# Reading a nanobody interface, replacement by replacement

The target is an Activator of Hsp90 ATPase homologue 1/2-like C-terminal domain-containing protein from Bacillales: MEVPRQGLLPDIRMMQVVDFPIQKVWEAIATSEGIAAWFMLNDFKPALGHMFFVDASPIGLIPCKVTLIDPPNRLSYEWGKDWLLTFELRDLDGQTELTVVHSGWDVNKVAESGRTHTVAHEKLSLAWTVLINRLVRRAIKK

The starting binder is a nanobody: QVQLVESGGGLVQAEGSLRLSCLVSGDISDSYVLGWYRQAPGKQREFVARIFSNDLTSYADSVRGRFTISKDNSKKTLYLQMGSLQPEDTAVYYCRLVSEDDYWGQGTQVTVSS

Predicted starting complex, target first:
């Protein structure tokens, strides 16, 4: 029996083909109104280096920072002290391939919630499916 | 440096109204969150309402529909309009600014009598 590699928590990676044009999906992920519809209230602006806050109740306000923006294909921002969220969109003849990557996991760290990264990783691995479905239902179909 | 000065607290009868103000002095970044928190005797400080730099707002369930948060950027002032006040709203109310740093005011007492 092999011992698992200590300290490794892999990136959470989710991909879903969404039956909407890339610009509609981009608006859901790269505007304050779009992000608020599926994720968290915020003062996001789509500009490299822009710092903003999200309301991660009951945890509280979390600082974020845009680290990459390439409309309409790519957006990354730091989420709190440890995590990076990356969104990649690829046009598939009027449909959109949406990939979400949640990175920055470390078994030795504690998240803003007070949970260890190990516990948070398990919960968020399940939650991202729900969040992507909210994105489609609430931010795009609205 | 940033300073926050609350005003408008006082004694009011149940079902009454008060308007709290918070004057923000100093320079703040383009991204920030202003908010109101309160602390009743023997309780932990709790969130009441917040407003983001882009005017999005949120409220604690206990005050939703009775309180309205707003700001006036030209006057650098945050407001809390409190209506339908009840004795359980009695607390010290604090203004908070979250930006690059986290600032609190000294608080203003609100007392609601029956």
């Amino acid at each position: 029996m092999e011992v698992p590699r200590q300290g490794l928590l892999p990136d959470i990676r989710m991909m879903q083909v969404v039956d909407f044009p890339i610009q509609k999906v981009w608006e859901a992920i790269a505007t304050s109104e779009g992000i608020a519809a599926w994720f968290m209230l915020n003062d996001f602006k789509p500009a490299l280096g822009h710092m903003f806050f999200v309301d991660a109740s009951p945890i509280g306000l979390i600082p974020c920072k845009v680290t990459l923006i390439d409309p309409p294909n790519r957006l990354s921002y730091e989420w709190g002290k440890d995590w990076l969220l990356t969104f990649e969109l690829r046009d598939l003849d009027g449909q959109t391939e949406l990939t979400v990557v949640h990175s920055g996991w470390d078994v030795n760290k504690v998240a803003e919630s007070g949970r260890t990264h190990t516990v948070a990783h398990e919960k968020l691995s399940l939650a991202w499916t729900v969040l992507i479905n909210r994105l489609v239902r609430r931010a795009i179909k609205k | 440096q940033v300073q926050l000065v609350e005003s408008g607290g006082g004694l009011v009868q149940a079902e009454g109204s008060l308007r709290l103000s918070c004057l923000v002095s100093g320079d703040i970044s383009d991204s920030y969150v202003l908010g109101w928190y309160r602390q009743a005797p023997g309780k932990q400080r709790e969130f009441v309402a917040r407003i983001f730099s882009n005017d999005l707002t949120s409220y604690a369930d206990s005050v939703r529909g009775r309180f309205t948060i707003s700001k006036d950027n030209s006057k650098k002032t945050l407001y809390l309009q409190m209506g339908s006040l009840q004795p359980e709203d009695t607390a010290v109310y604090y203004c908070r600014l979250v930006s690059e740093d986290d600032y609190w005011g000294q608080g203003t007492q609100v007392t609601v009598s029956s």

The site spans the target's helical residues Ser32, Glu33 and Ala36, a loop from Leu41 to Asp43, the strand residues Met51 to Asp55 and Leu61, and the loop residue Ser57. All structures and binding effects here are a model's informed guesses, not measurements.

Numbering is sequential along each chain, without an antibody scheme. Every replacement is in the binder, and each round is compared with the template, the best design so far.

## Around the target's Asp43

Round 1 changes Ser31 in CDR1, which hydrogen-bonds to the target's Asp43 and Met51 backbone. Is binding preserved in the Ser31Asn variant?

Prediction: No, it is reduced. Asn31 loses those bonds and only grazes the target. Its longer side chain probably puts the polar group out of position.

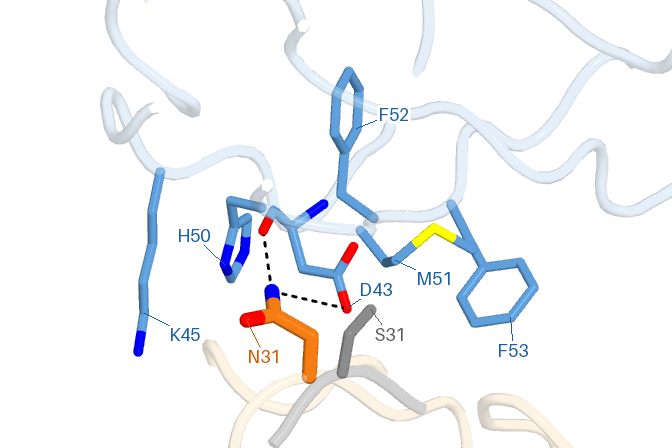
Ser31Asn near target Asp43 and Met51, with the old side chain gray, the new one orange and target residues blue. The close-ups each come from a single predicted structure, whose polar contacts are dashed; the text goes by what most predictions agree on, which may be fewer bonds.

In round 2, binder Tyr32 bonds to target Asp43 through its backbone, and binder Ser53 in CDR2 bonds to the same aspartate. Would you expect Tyr32Phe+Ser53Arg to help engagement?

Prediction: No, it should hinder it. Neither position keeps its bond, although binder Glu100 gains contact with target Met51. Arg53 lies near the target's Lys45, so repulsion is plausible, but this pair alone cannot assign blame.

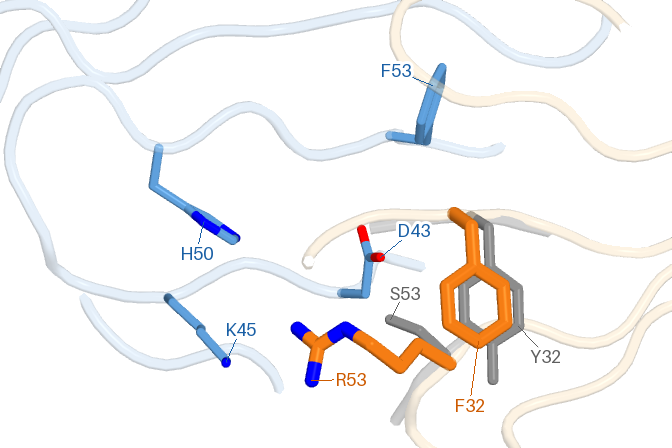
Tyr32Phe+Ser53Arg near target Asp43, Lys45 and Phe53.

## The flank of CDR2 and the neighbouring loops

Round 3 turns to binder Leu56, which only brushes the target's Ser32, Leu41 and Asn42. What does Leu56Gln do to affinity?

Prediction: It raises it. Gln56 hydrogen-bonds to target Ser32 and the Asn42 backbone, apparently using polar partners that leucine cannot. This variant becomes the template.

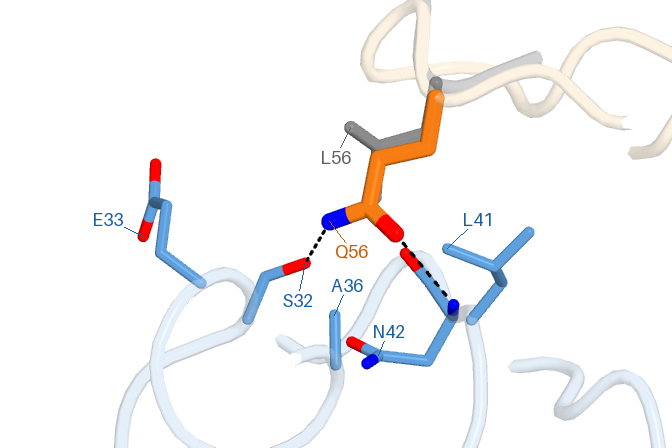
Leu56Gln near target Ser32, Leu41 and Asn42.

Round 4 pairs binder Tyr32, with its backbone bond to target Asp43, and Ser99 in CDR3, which skims target Phe53. What happens to binding with Tyr32Phe+Ser99Ala?

Prediction: It probably stays level. The backbone bond survives and Ala99 is just as peripheral, so neither hydroxyl seems important. The template is unchanged.

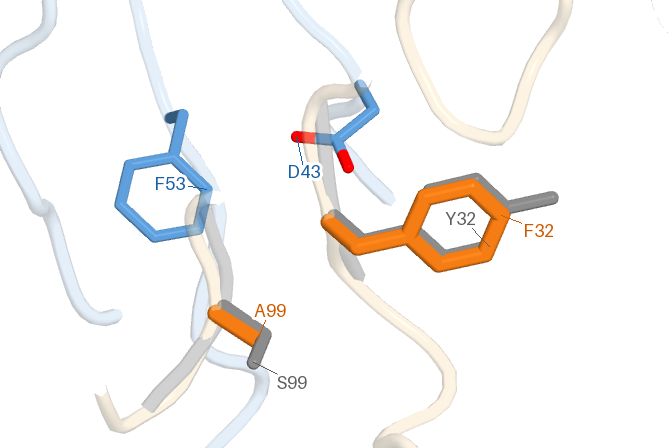
Tyr32Phe+Ser99Ala near target Asp43 and Phe53.

Round 5 concerns binder Ser58, which hydrogen-bonds to the target's Asp55. Is Ser58Gly likely to hurt the interaction?

Prediction: No, it should actually help. Gly58 gives up that bond and only grazes target Leu41, but binder Gln56 gains a bond to the target's Ser32 backbone. Glycine may let CDR2 settle more favorably. Gly58 joins Gln56 in the template.

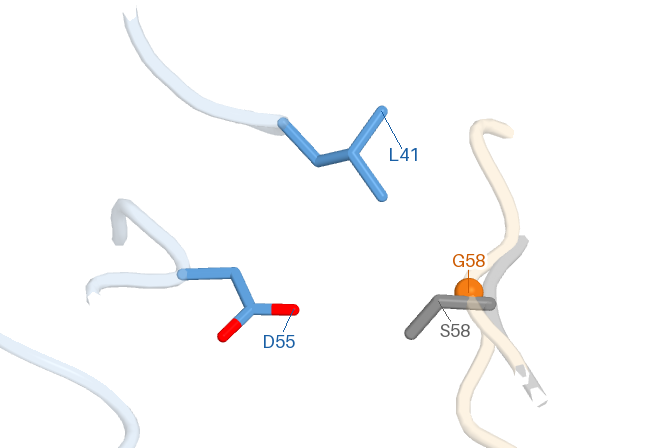
Ser58Gly near target Leu41 and Asp55.

Round 6 changes only binder Tyr32, still bonded through its backbone to target Asp43. Is binding preserved with Tyr32Phe?

Prediction: Yes, essentially. The bond remains, as it needs no ring hydroxyl. This points to Ser53Arg as the likelier problem in round 2, though the template then was different. Tyr32 stays.

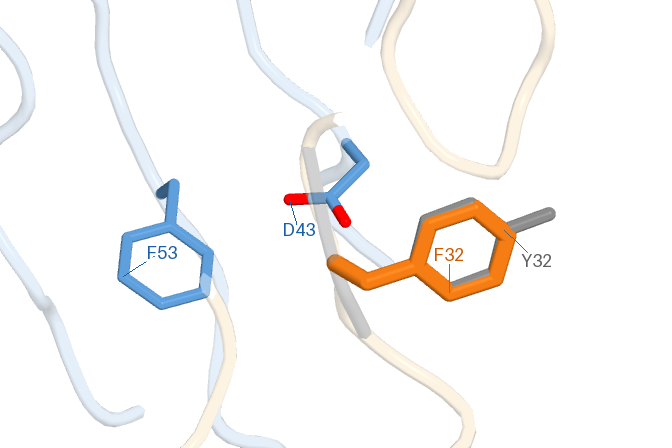
Tyr32Phe near target Asp43 and Phe53.

## The hydrophobic patch and its polar border

In round 7, Val98 of CDR3 rests against the target's Phe53 and Leu61. Would you expect Val98Phe to help engagement?

Prediction: No, it should hinder it severely. Phe98 touches the same residues, so the contacts alone do not explain the drop. The ring may be too bulky for the space.

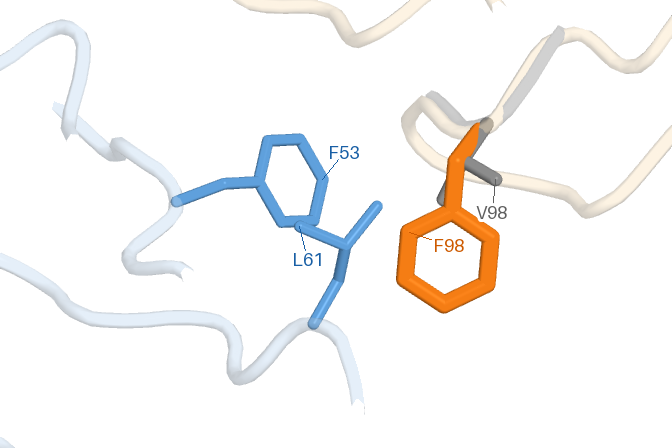
Val98Phe against target Phe53 and Leu61.

Round 8 returns to binder Ser53, the hydrogen-bond partner of target Asp43. What does Ser53Trp do to affinity?

Prediction: It lowers it sharply. The model finds no reliable way to dock this variant. An indole probably cannot fit where a small hydroxyl meets the aspartate.

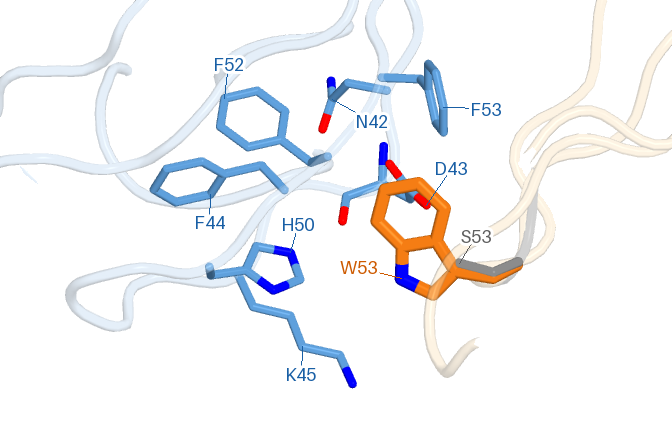
Ser53Trp laid onto the earlier design's pose, near target Asn42, Asp43 and Lys45.

Round 9 involves binder Ser31, bonded to target Asp43 and the Met51 backbone, and binder Asn54, which bonds to target Ser32 and the Asn42 backbone while lying against Asp43. What happens to binding with Ser31Pro+Asn54Thr?

Prediction: It probably deteriorates greatly. Pro31 trades its hydrogen bonds for packing on target Met51, Phe52 and Phe53. Thr54 keeps the target's Asn42 and Asp43 but loses Ser32. A new salt bridge from binder Asp30 to target Lys45 apparently cannot compensate, and either replacement could be responsible.

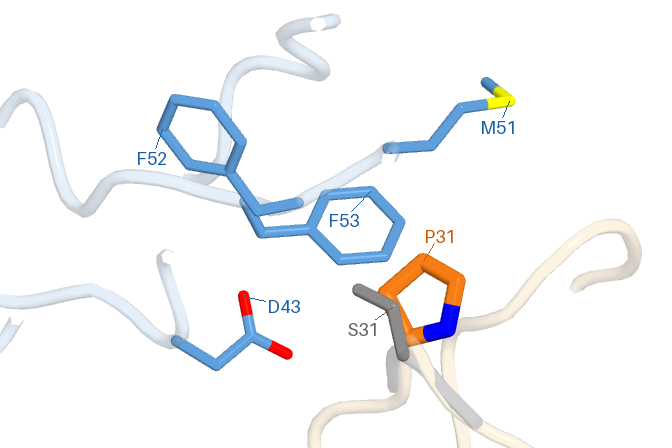
Ser31Pro near target Asp43, Met51, Phe52 and Phe53.

Round 10 takes binder Asn54 and Gln56, which each bond to target Ser32 and the Asn42 backbone. Is Asn54His+Gln56Trp likely to hurt the interaction?

Prediction: Yes, it likely hurts it badly. No dependable complex emerges. Rings in place of the amides could crowd this polar corner and break its bonds, though their separate effects are unknown.

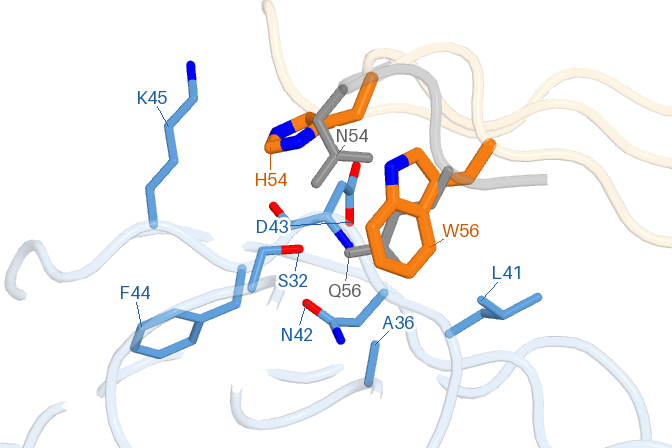
Asn54His+Gln56Trp near target Ser32, Ala36, Asn42 and Asp43.

Round 11 revisits binder Val98, packed on target Phe53 and Leu61. Is binding preserved with Val98Thr?

Prediction: Yes, essentially. Thr98 keeps the same packing. Threonine is more polar than valine but similarly shaped, which, alongside Val98Phe, suggests that size matters more here than hydrophobicity. Val98 remains in the template.

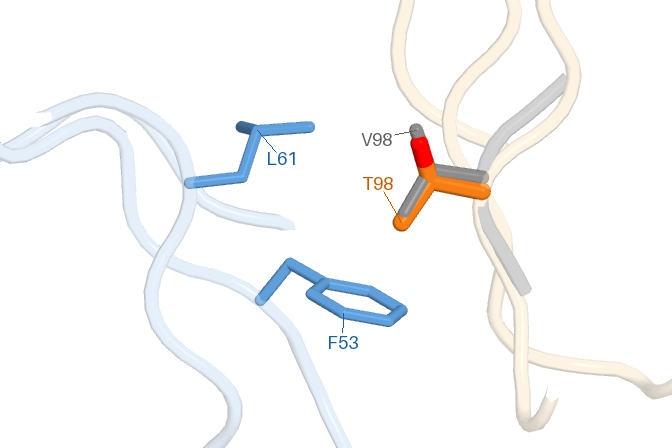
Val98Thr against target Phe53 and Leu61.

In round 12, binder Gln56 bonds to the target's Ser32 side chain and the backbones of Ser32 and Asn42. Would you expect Gln56Leu to help engagement?

Prediction: No, it should hinder it. Leu56 makes only glancing contact with target Ser32, Ala36, Leu41 and Asn42. This mirrors round 3 and supports the inference that the amide's hydrogen bonds matter.

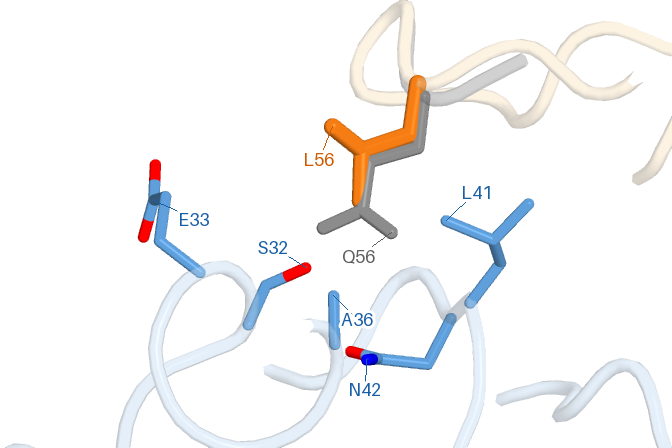
Gln56Leu near target Ser32, Ala36, Leu41 and Asn42.

Round 13 moves to Val33 in CDR1, which also sits on target Phe53 and Leu61. What does Val33His do to affinity?

Prediction: It lowers it steeply. The variant's placement on the target becomes uncertain. A larger, polar imidazole probably suits this greasy patch poorly, though size and polarity cannot be separated here.

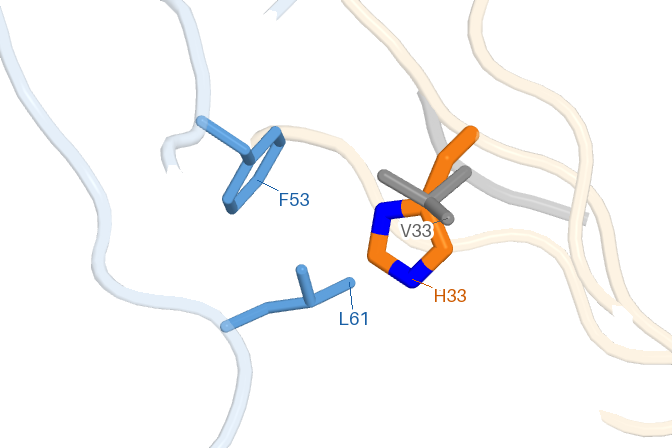
Val33His near target Phe53 and Leu61.

Round 14 again changes binder Ser53, hydrogen-bonded to target Asp43. What happens to binding with Ser53Lys?

Prediction: It probably deteriorates greatly. Lys53 ends up near the target's Lys45 instead of pairing with Asp43, and binder Tyr32 loses its backbone bond to that aspartate. Arginine, tryptophan and lysine are all much larger than serine, so bulk may be the shared problem, with repulsion an added cost for the charged ones.

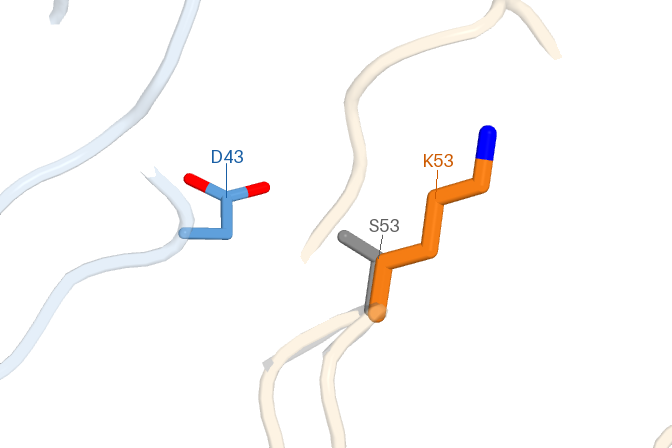
Ser53Lys near target Asp43.

## The edge of CDR3

In round 15, binder Ser99 skims target Phe53, while binder Glu100 has no consistent target contact. Is Ser99Ala+Glu100His likely to hurt the interaction?

Prediction: No, it should actually help. Ala99 still only grazes target Phe53 and His100 finds no stable partner, so the contacts do not explain the gain. Ser99Ala was part of a neutral pair in round 4, which hints at Glu100His, but neither is tested alone. Both enter the template.

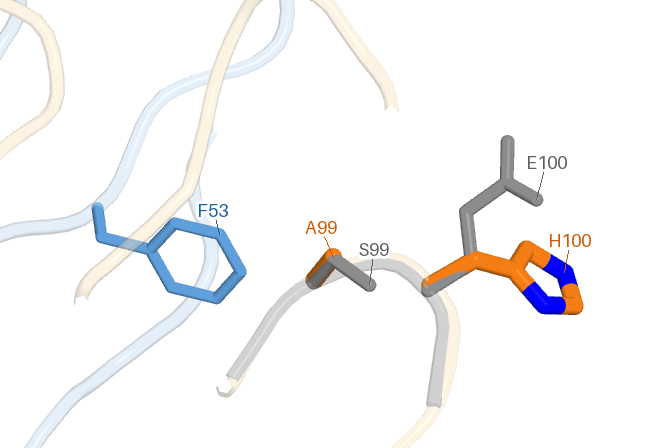
Ser99Ala+Glu100His near target Phe53.

## What this target wants from a binder

The best design carries Leu56Gln+Ser58Gly+Ser99Ala+Glu100His. It is predicted to bind far better than the starting nanobody, with a confidently modelled interface.

Its sequence is: QVQLVESGGGLVQAEGSLRLSCLVSGDISDSYVLGWYRQAPGKQREFVARIFSNDQTGYADSVRGRFTISKDNSKKTLYLQMGSLQPEDTAVYYCRLVAHDDYWGQGTQVTVSS

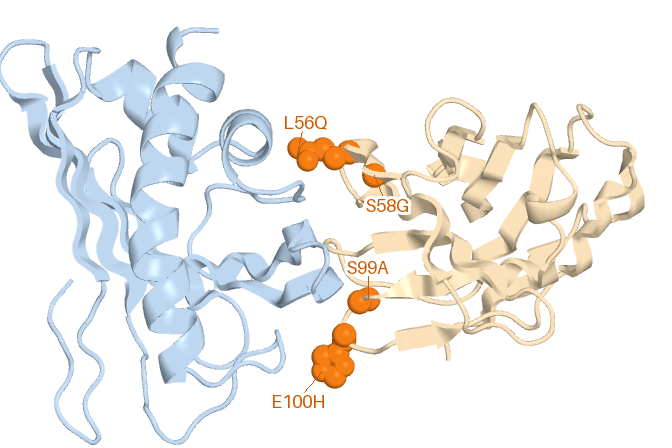
The whole final complex, with the target pale blue, the binder pale orange and side chains that differ from the start as orange spheres.

The predictions favor compact side chains on the target's Phe53 and Leu61: valine at binder position 33, and valine or threonine at 98. Binder Phe52 also covers this patch and the target's Leu41 to Asp43 loop, while binder Arg50 forms a salt bridge with target Asp55. Neither is varied, so their importance is inferred from contacts alone.

Along the polar border, the predictions favor small hydrogen-bonding serines at binder positions 31 and 53, facing target Asp43. Position 32 bonds through its backbone and accepts tyrosine or phenylalanine. The amides of binder Asn54 and Gln56 suit target Ser32 and the Asn42 backbone. Glycine is favored at binder position 58, as is the pair Ala99 and His100, for less certain reasons.

The predictions argue against rings at binder positions 33, 53 and 98, long positive side chains at 53 near target Lys45, and replacements that give up the hydrogen bonds at 31 or 56.